Designing a minibinder against ubiquitin-related modifier 1

The starting design is a helical minibinder of 93 residues, set against the small protein ubiquitin-related modifier 1. Every structure and binding outcome described here is computed, not measured.

Target sequence: MASDTLSLKIEFGGGLELLFSNIRSHKITLPHLVPIDNSMDGTSHVPSSSTPPSATDGDKPIKTKPADVTYLMHYLRDNLLKERAELFMENGTVRPGILVLINDTDWELEGEGEYELKDGDEIVFISTLHGG

Starting design: GEEEEESEEEEEEEFVEEAEDFLSNLSVVLKVEGLPTEELKEMYKDLKNGNIDKKEFLFRLLRFFFYPDVLPPLKKNHNLLKQFVRIYKKANQ

Structure prediction before any mutation:
Amino acid sequence: MASDTLSLKIEFGGGLELLFSNIRSHKITLPHLVPIDNSMDGTSHVPSSSTPPSATDGDKPIKTKPADVTYLMHYLRDNLLKERAELFMENGTVRPGILVLINDTDWELEGEGEYELKDGDEIVFISTLHGG
Amino acid sequence: GEEEEESEEEEEEEFVEEAEDFLSNLSVVLKVEGLPTEELKEMYKDLKNGNIDKKEFLFRLLRFFFYPDVLPPLKKNHNLLKQFVRIYKKANQ
């Protein structure tokens, strides 16, 4: 691959931007390939402080997959979100009532969290607003 | 300036026309689902009369979409959703 990273435009609307420093548009860079275990396995240690196992020996390679929207949502929660994560994510996905658009198309038509991100993608999260 | 005023008036008129078309199509979809549409009439009237601008119109629209029975018919109608996306983007320009 000529590039190991994805450049994405992320936009928040409907008040979600308040959770992300009141900034509507974010340009972020993600790795093209990400670890499959984004959470710590209860019995195995992720080698976060060292290089992957030696490539010459091929001992225990780190399993990877293409970055998808689920990875993106966790990245946003863990790196950009100020507080109140429950207003953005619930049960491993966006909170009900948030519209997710992938390149102006409802993410439900693109595979939702399993959509594989592409370089240059625009992902928009729009909260519907509670009136009272 | 006067030139700025004329340009903004044209943009607001175009937005009002697009909003009217969108709300008309949305009303048809909601009525088929047996959902009330009176709030849409008030939002359009306030927008057309200049009582609210495009950002306040979008705010009210998003508040209307909070009701759980409203969002699924919008999302199922791909052309209607595309109209909403245009409204959203223009309101945030």

On the binder's helix 3, F59, L62, R63, F65 and F66 gather around the target's C-terminal stretch, from I126 to G131. From helix 4, L71 and K75 rest on target L99, and K75 forms a salt bridge with target E108. Along helix 5, the binder's H78, L81, F84, V85 and Y88 meet the target's L109, D106, L99, D104 and I126, respectively. Binder K89 pairs with target D104, and binder N92 hydrogen-bonds to target R24.

Each mutant carries substitutions in the binder and is compared with the working design, the strongest predicted binder up to that point.

1. Problem: What does F66Y/L71F/Y88D do to the starting design? Solution: Computed binding goes down sharply. The mutant cannot be placed reliably on the target, so its contacts are unknown. Binder Y88 lay against target G13 and I126, and a short, charged aspartate is probably a poor cover for that nonpolar patch, though the other substitutions may contribute.

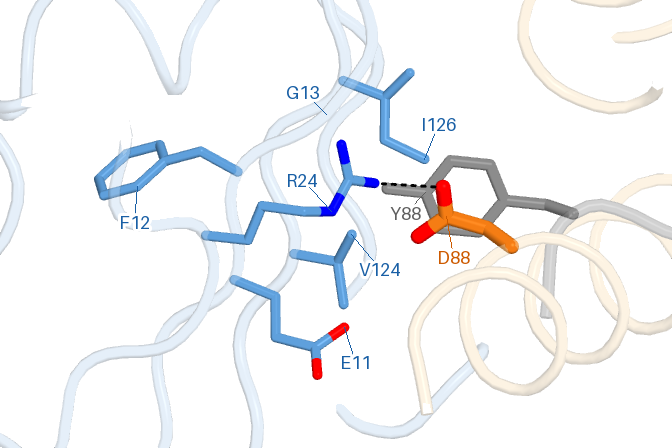
Y88D near target G13, R24 and I126, with the old side chain in gray, the new one in orange and target residues in blue. Throughout, dashed lines are the polar contacts of just the one model drawn; the text follows the consensus of the predictions, so the two can differ.

2. Problem: How does F59M/R63L/L81Q fare? Solution: It is a far poorer predicted binder, with no dependable pose. Binder F59 and R63 both leaned on target L129, while L81 met target D106. The mutant removes a ring and a charge from helix 3 and makes helix 5 more polar, and these effects cannot be separated.

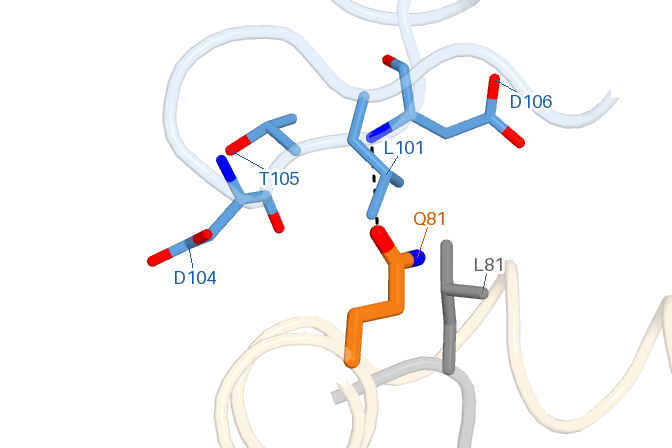
L81Q beside target L101, D104 and D106.

3. Problem: What follows from L71P/K75Y/F84Q? Solution: The combination is predicted to destabilize the complex severely. All the original side chains touched target L99, and where their replacements sit is uncertain. Proline may distort helix 4, tyrosine cannot keep the salt bridge to target E108, and glutamine offers a leucine little hydrophobic company.

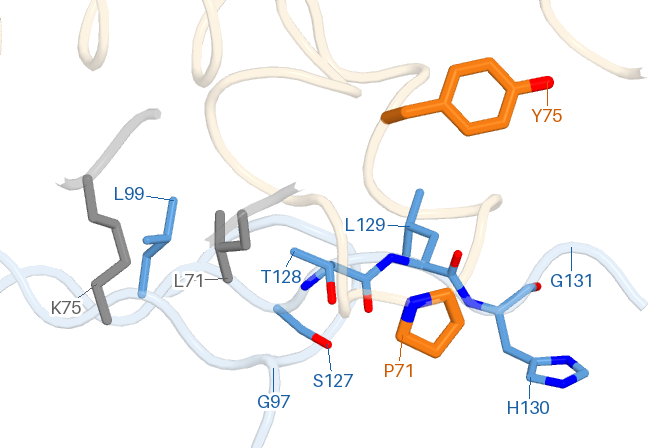
L71P and K75Y, overlaid on the earlier design's pose, near target G97, L99 and T128.

4. Problem: Where does R63Y/F84L land? Solution: It comes out behind in the prediction, and its placement is unresolved. Binder R63 reached target L129 and G131, and F84 covered target L99. Leucine is still hydrophobic but smaller than phenylalanine, so it may leave a gap. The tyrosine could equally be responsible.

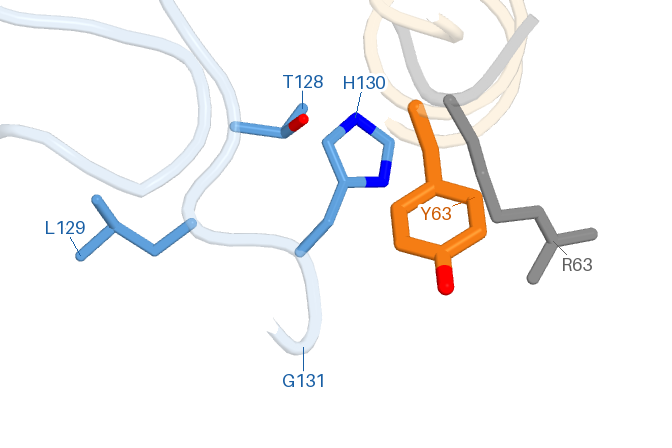
R63Y next to target L129, H130 and G131.

5. Problem: What is the effect of R63W/K89G? Solution: The mutant is predicted to bind much more weakly. No trustworthy pose emerges, but glycine cannot make the salt bridge that binder K89 formed with target D104, and it tends to loosen helices. Tryptophan also puts a rigid bulk where a flexible arginine met the target's tail.

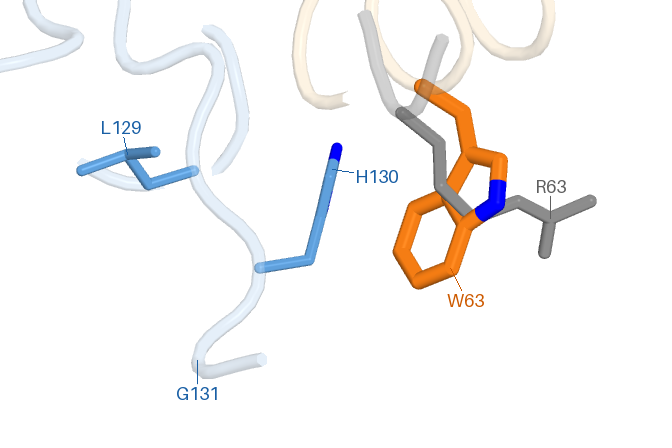
R63W with target L129, H130 and G131.

6. Problem: How does L62Y/F84L compare? Solution: It falls far behind in the prediction, without a clear binding position. Binder L62 nestled against target I126 and L129 and made a backbone hydrogen bond to the latter. The loss exceeds that of mutant 4, which shares F84L, hinting that tyrosine crowds this spot.

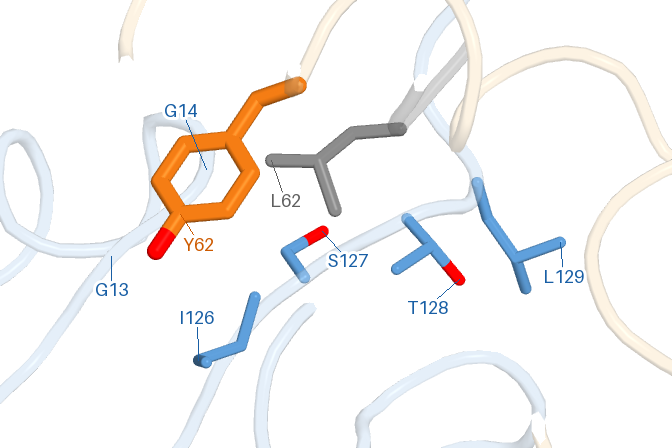
L62Y among target G14, I126 and L129.

7. Problem: What happens with F66R/K75Q? Solution: Computed binding goes down, and the mutant's arrangement on the target is uncertain. Binder F66 lay along target T128, L129 and H130, where arginine would introduce a charge. Glutamine at binder position 75 removes the charge that paired with target E108. Either could matter.

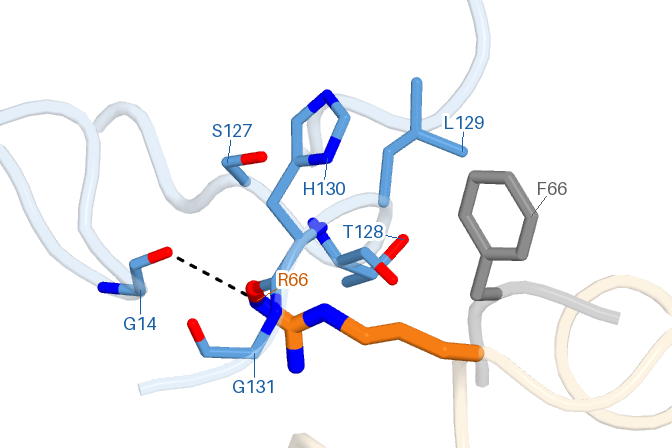
F66R alongside target T128, L129 and H130.

8. Problem: What does the prediction make of F65K/K75L? Solution: The pair is predicted to destabilize the complex, and no reliable pose results. Binder F65 loses the ring that rested on target T128. Leucine could plausibly stand in for binder K75 against target L99, but it has no charge to offer target E108.

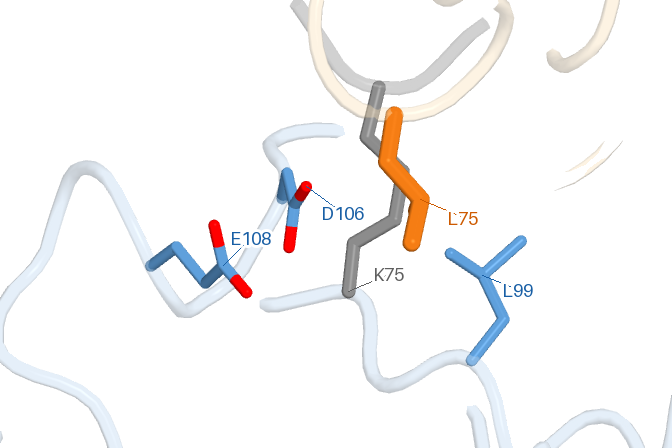
K75L near target L99, D106 and E108.

9. Problem: What comes of E17V/Y67E? Solution: This mutant is a better predicted binder and becomes the working design. Neither position, 17 in helix 1 or 67 in a loop, touches the target consistently before or after. Nearby, binder F66 shifts from target T128 to L99, I126 and S127, while binder L62 loosens from target I126 and F65 leaves target T128. The effect appears indirect, and the contacts do not explain the gain.

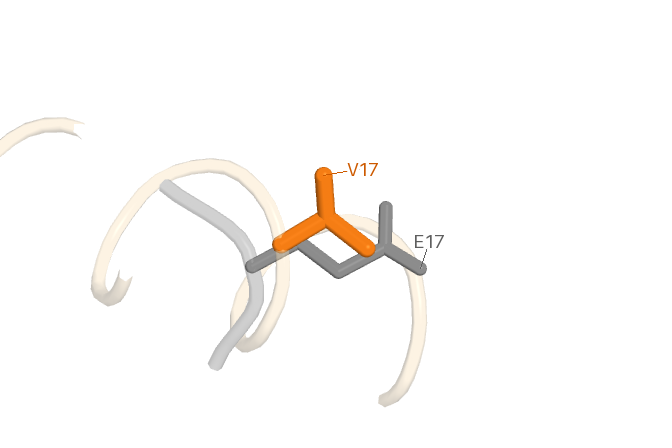
E17V, with no target residue close enough to be drawn.

10. Problem: With E17V/Y67E in place, how does L81Y/Y88D do? Solution: It is predicted to bind far more weakly and cannot be positioned with confidence. Binder L81 sat against target L99 and D106, while Y88 covered target I126 and hydrogen-bonded to target R24. Aspartate might seem a natural partner for that arginine, yet both mutants carrying Y88D lose heavily, suggesting the ring matters more.

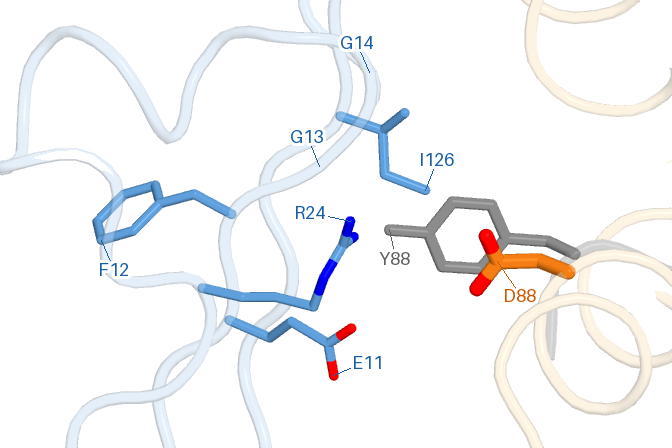
Y88D, superimposed on the earlier design's pose, near target G13, R24 and I126.

11. Problem: What does R63W/L81N change? Solution: Computed binding drops steeply. Binder R63 only grazed target T128, and the tryptophan now rests on target H130. Binder N81 hydrogen-bonds to target D106 but gives up the leucine's contact with target L99. Binder K75 also leaves that leucine, and Y88 loses its bond to target R24. The new contacts seem poor compensation for the lost ones.

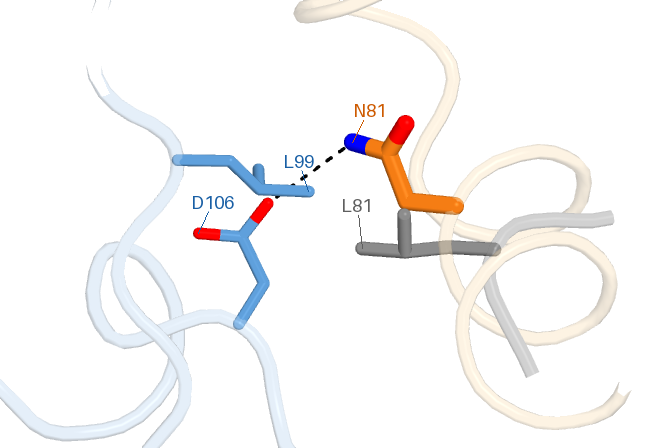
L81N with target L99 and D106.

12. Problem: How does L62M/F66I/Y88R turn out? Solution: It comes out well behind in the prediction, with its pose undetermined. Binder L62 made only glancing contact here, whereas F66 lay on target L99, I126 and S127. Arginine at binder position 88 would replace the ring on target I126 and bring a positive charge near target R24, a plausible source of trouble.

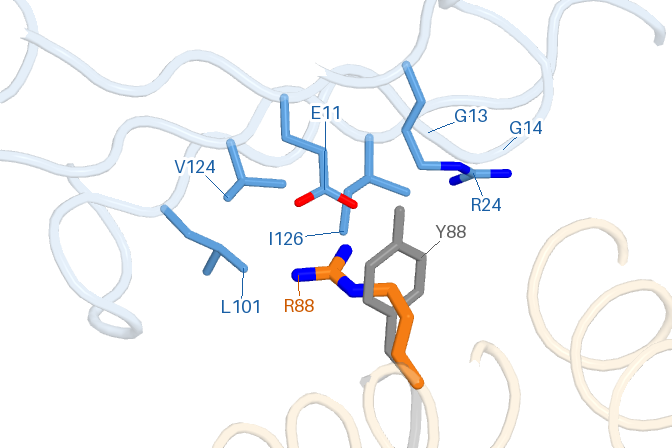
Y88R, laid onto the earlier design's pose, near target R24, V124 and I126.

13. Problem: What is the result of L62Q/L81N/F84V? Solution: The mutant is a much poorer predicted binder, with no credible placement. Binder L81 and F84 both covered target L99. Making one polar and shrinking the other probably strips that cover, while glutamine adds further polarity near target I126.

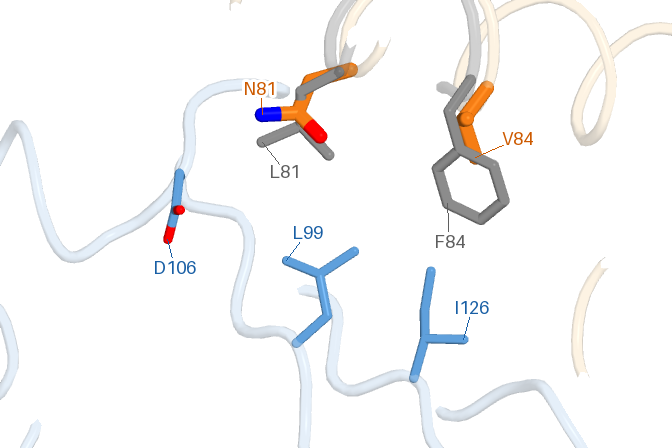
L81N and F84V, overlaid on the earlier design's pose, with target L99, D106 and I126.

14. Problem: How does the complex respond to F66W/K75M/F84R? Solution: These substitutions are predicted to destabilize it greatly. The original residues all bordered target L99, and the new contacts cannot be read reliably. Tryptophan needs more room, methionine forfeits the salt bridge to target E108, and arginine brings charge to a hydrophobic spot.

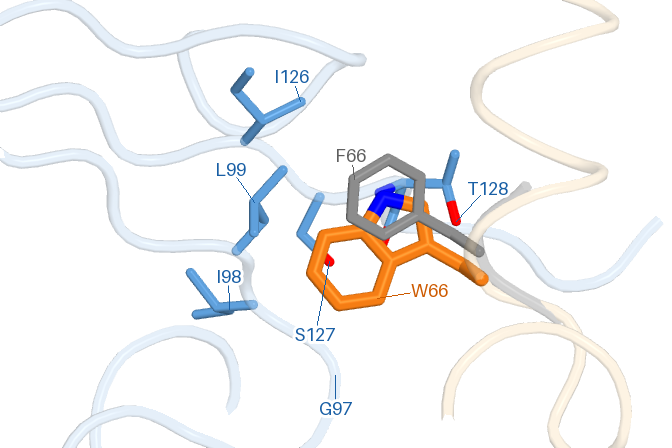
F66W, set in the earlier design's pose, near target L99, I126 and S127.

15. Problem: What about F66H/L81F/K89E? Solution: Computed binding is essentially unchanged, and the working design stays. Binder H66 touches target L129 instead of L99, I126 and S127. Binder F81 keeps target D106 and trades L99 for L101, while binder L62 and L71 settle onto target I126 and L99. Binder K89 had salt bridges to target D104 and E122, but E89 puts a like charge beside D104. Better packing and repulsion may be cancelling.

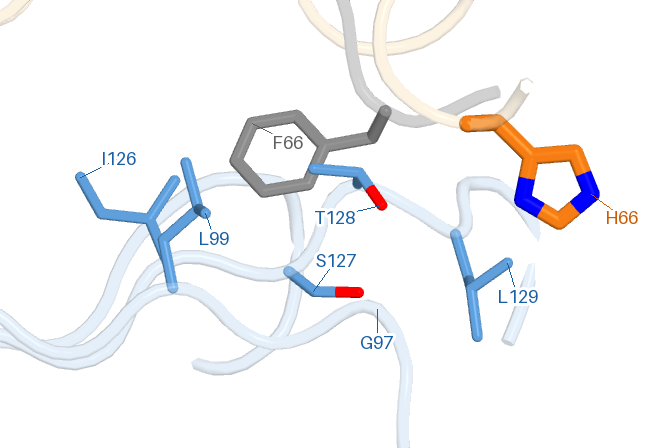
F66H near target L99, I126 and L129.

16. Problem: What does F59M/F66G/L81F do? Solution: The mutant is predicted to bind much more tightly and takes over as the working design. Binder position 59 has no lasting target contact as either residue. Binder G66 merely brushes target T128 and L129, and F81 again lies against target L101 and D106. Binder L62, F65 and L71 gain contact with target I126, T128 and L99, respectively, although K75 leaves target L99 and Y88 loses its bond to target R24. Removing the ring at 66 may let its neighbors seat more closely, this time with K89 intact, but no substitution is tested alone.

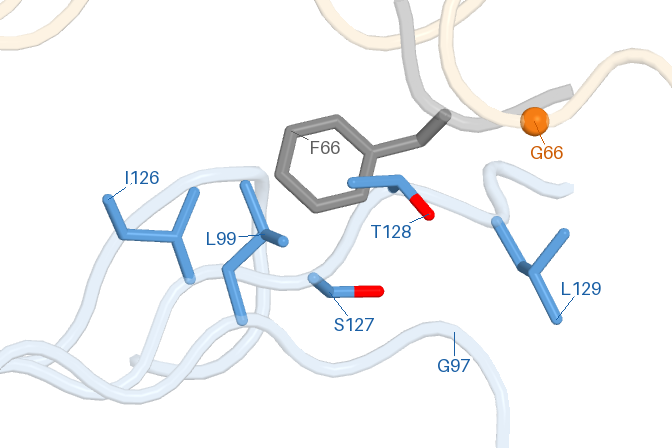
F66G near target L99, T128 and L129.

17. Problem: Building on mutant 16, how does M59T/F81K fare? Solution: Computed binding goes down by a wide margin. Binder position 59 remains out of steady contact. Binder K81 keeps the ring's partners, reaches target L99 and forms salt bridges with target D106 and E108. However, binder L62 and L71 lose target I126 and L99. Burying a charge beside leucines may cost more than the salt bridges return, and threonine may also weaken helix 3.

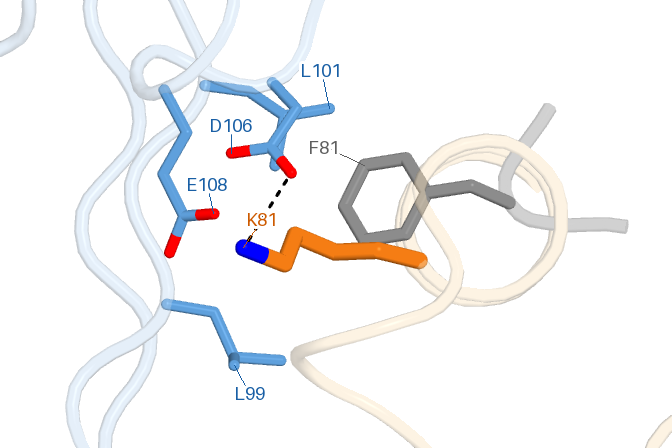
F81K among target L99, L101, D106 and E108.

18. Problem: Where does L62I/F65V/V85T leave the design? Solution: It is predicted to bind more weakly. Binder I62 keeps target I126 and adds T128, but V65 no longer holds T128 as the phenylalanine did. Binder T85 retains target L101 and loses D104. The shorter reach at 65 and the added polarity at 85 are both plausible costs.

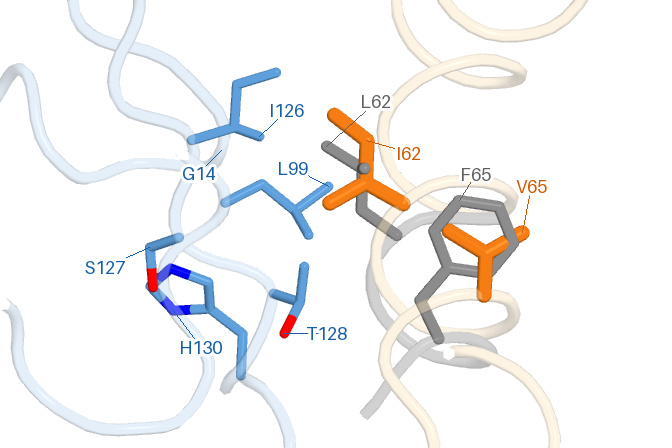
L62I and F65V near target I126, S127 and T128.

The best design overall is mutant 16, which carries E17V/F59M/F66G/Y67E/L81F relative to the start. It is a far better predicted binder than the starting design, and its interface is modelled with confidence.

Final design: GEEEEESEEEEEEEFVVEAEDFLSNLSVVLKVEGLPTEELKEMYKDLKNGNIDKKEFLMRLLRFFGEPDVLPPLKKNHNLFKQFVRIYKKANQ

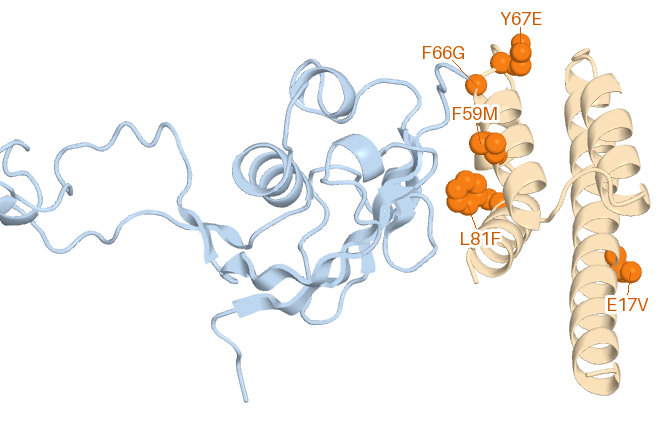
The whole final complex, with the target in pale blue, the binder in pale orange and side chains that differ from the start as orange spheres.

What does this target want from a binder? The predictions favor hydrophobic cover for the target's strand residues L99, L101, V124 and I126. Binder L62, L71, F81, F84, V85 and Y88 supply it, with aromatic rings at 81, 84 and 88. At the edges, binder F65 rests on target T128 and H78 on target L109, while lysines at 75 and 89 pair with target E108 and D104. Glycine at binder position 66 features in the best predicted design, as do V17, M59 and E67, which lack steady target contact.

The predictions disfavor polar or charged side chains at binder position 81, even when they make new hydrogen bonds or salt bridges, and even tyrosine appears only in a losing mutant. They also argue against charge at 88, smaller or polar residues at 84, losing the ring at 65 or the lysine at 75, and an acid facing target D104. Since every mutant combines substitutions, these preferences are inferences from recurring patterns.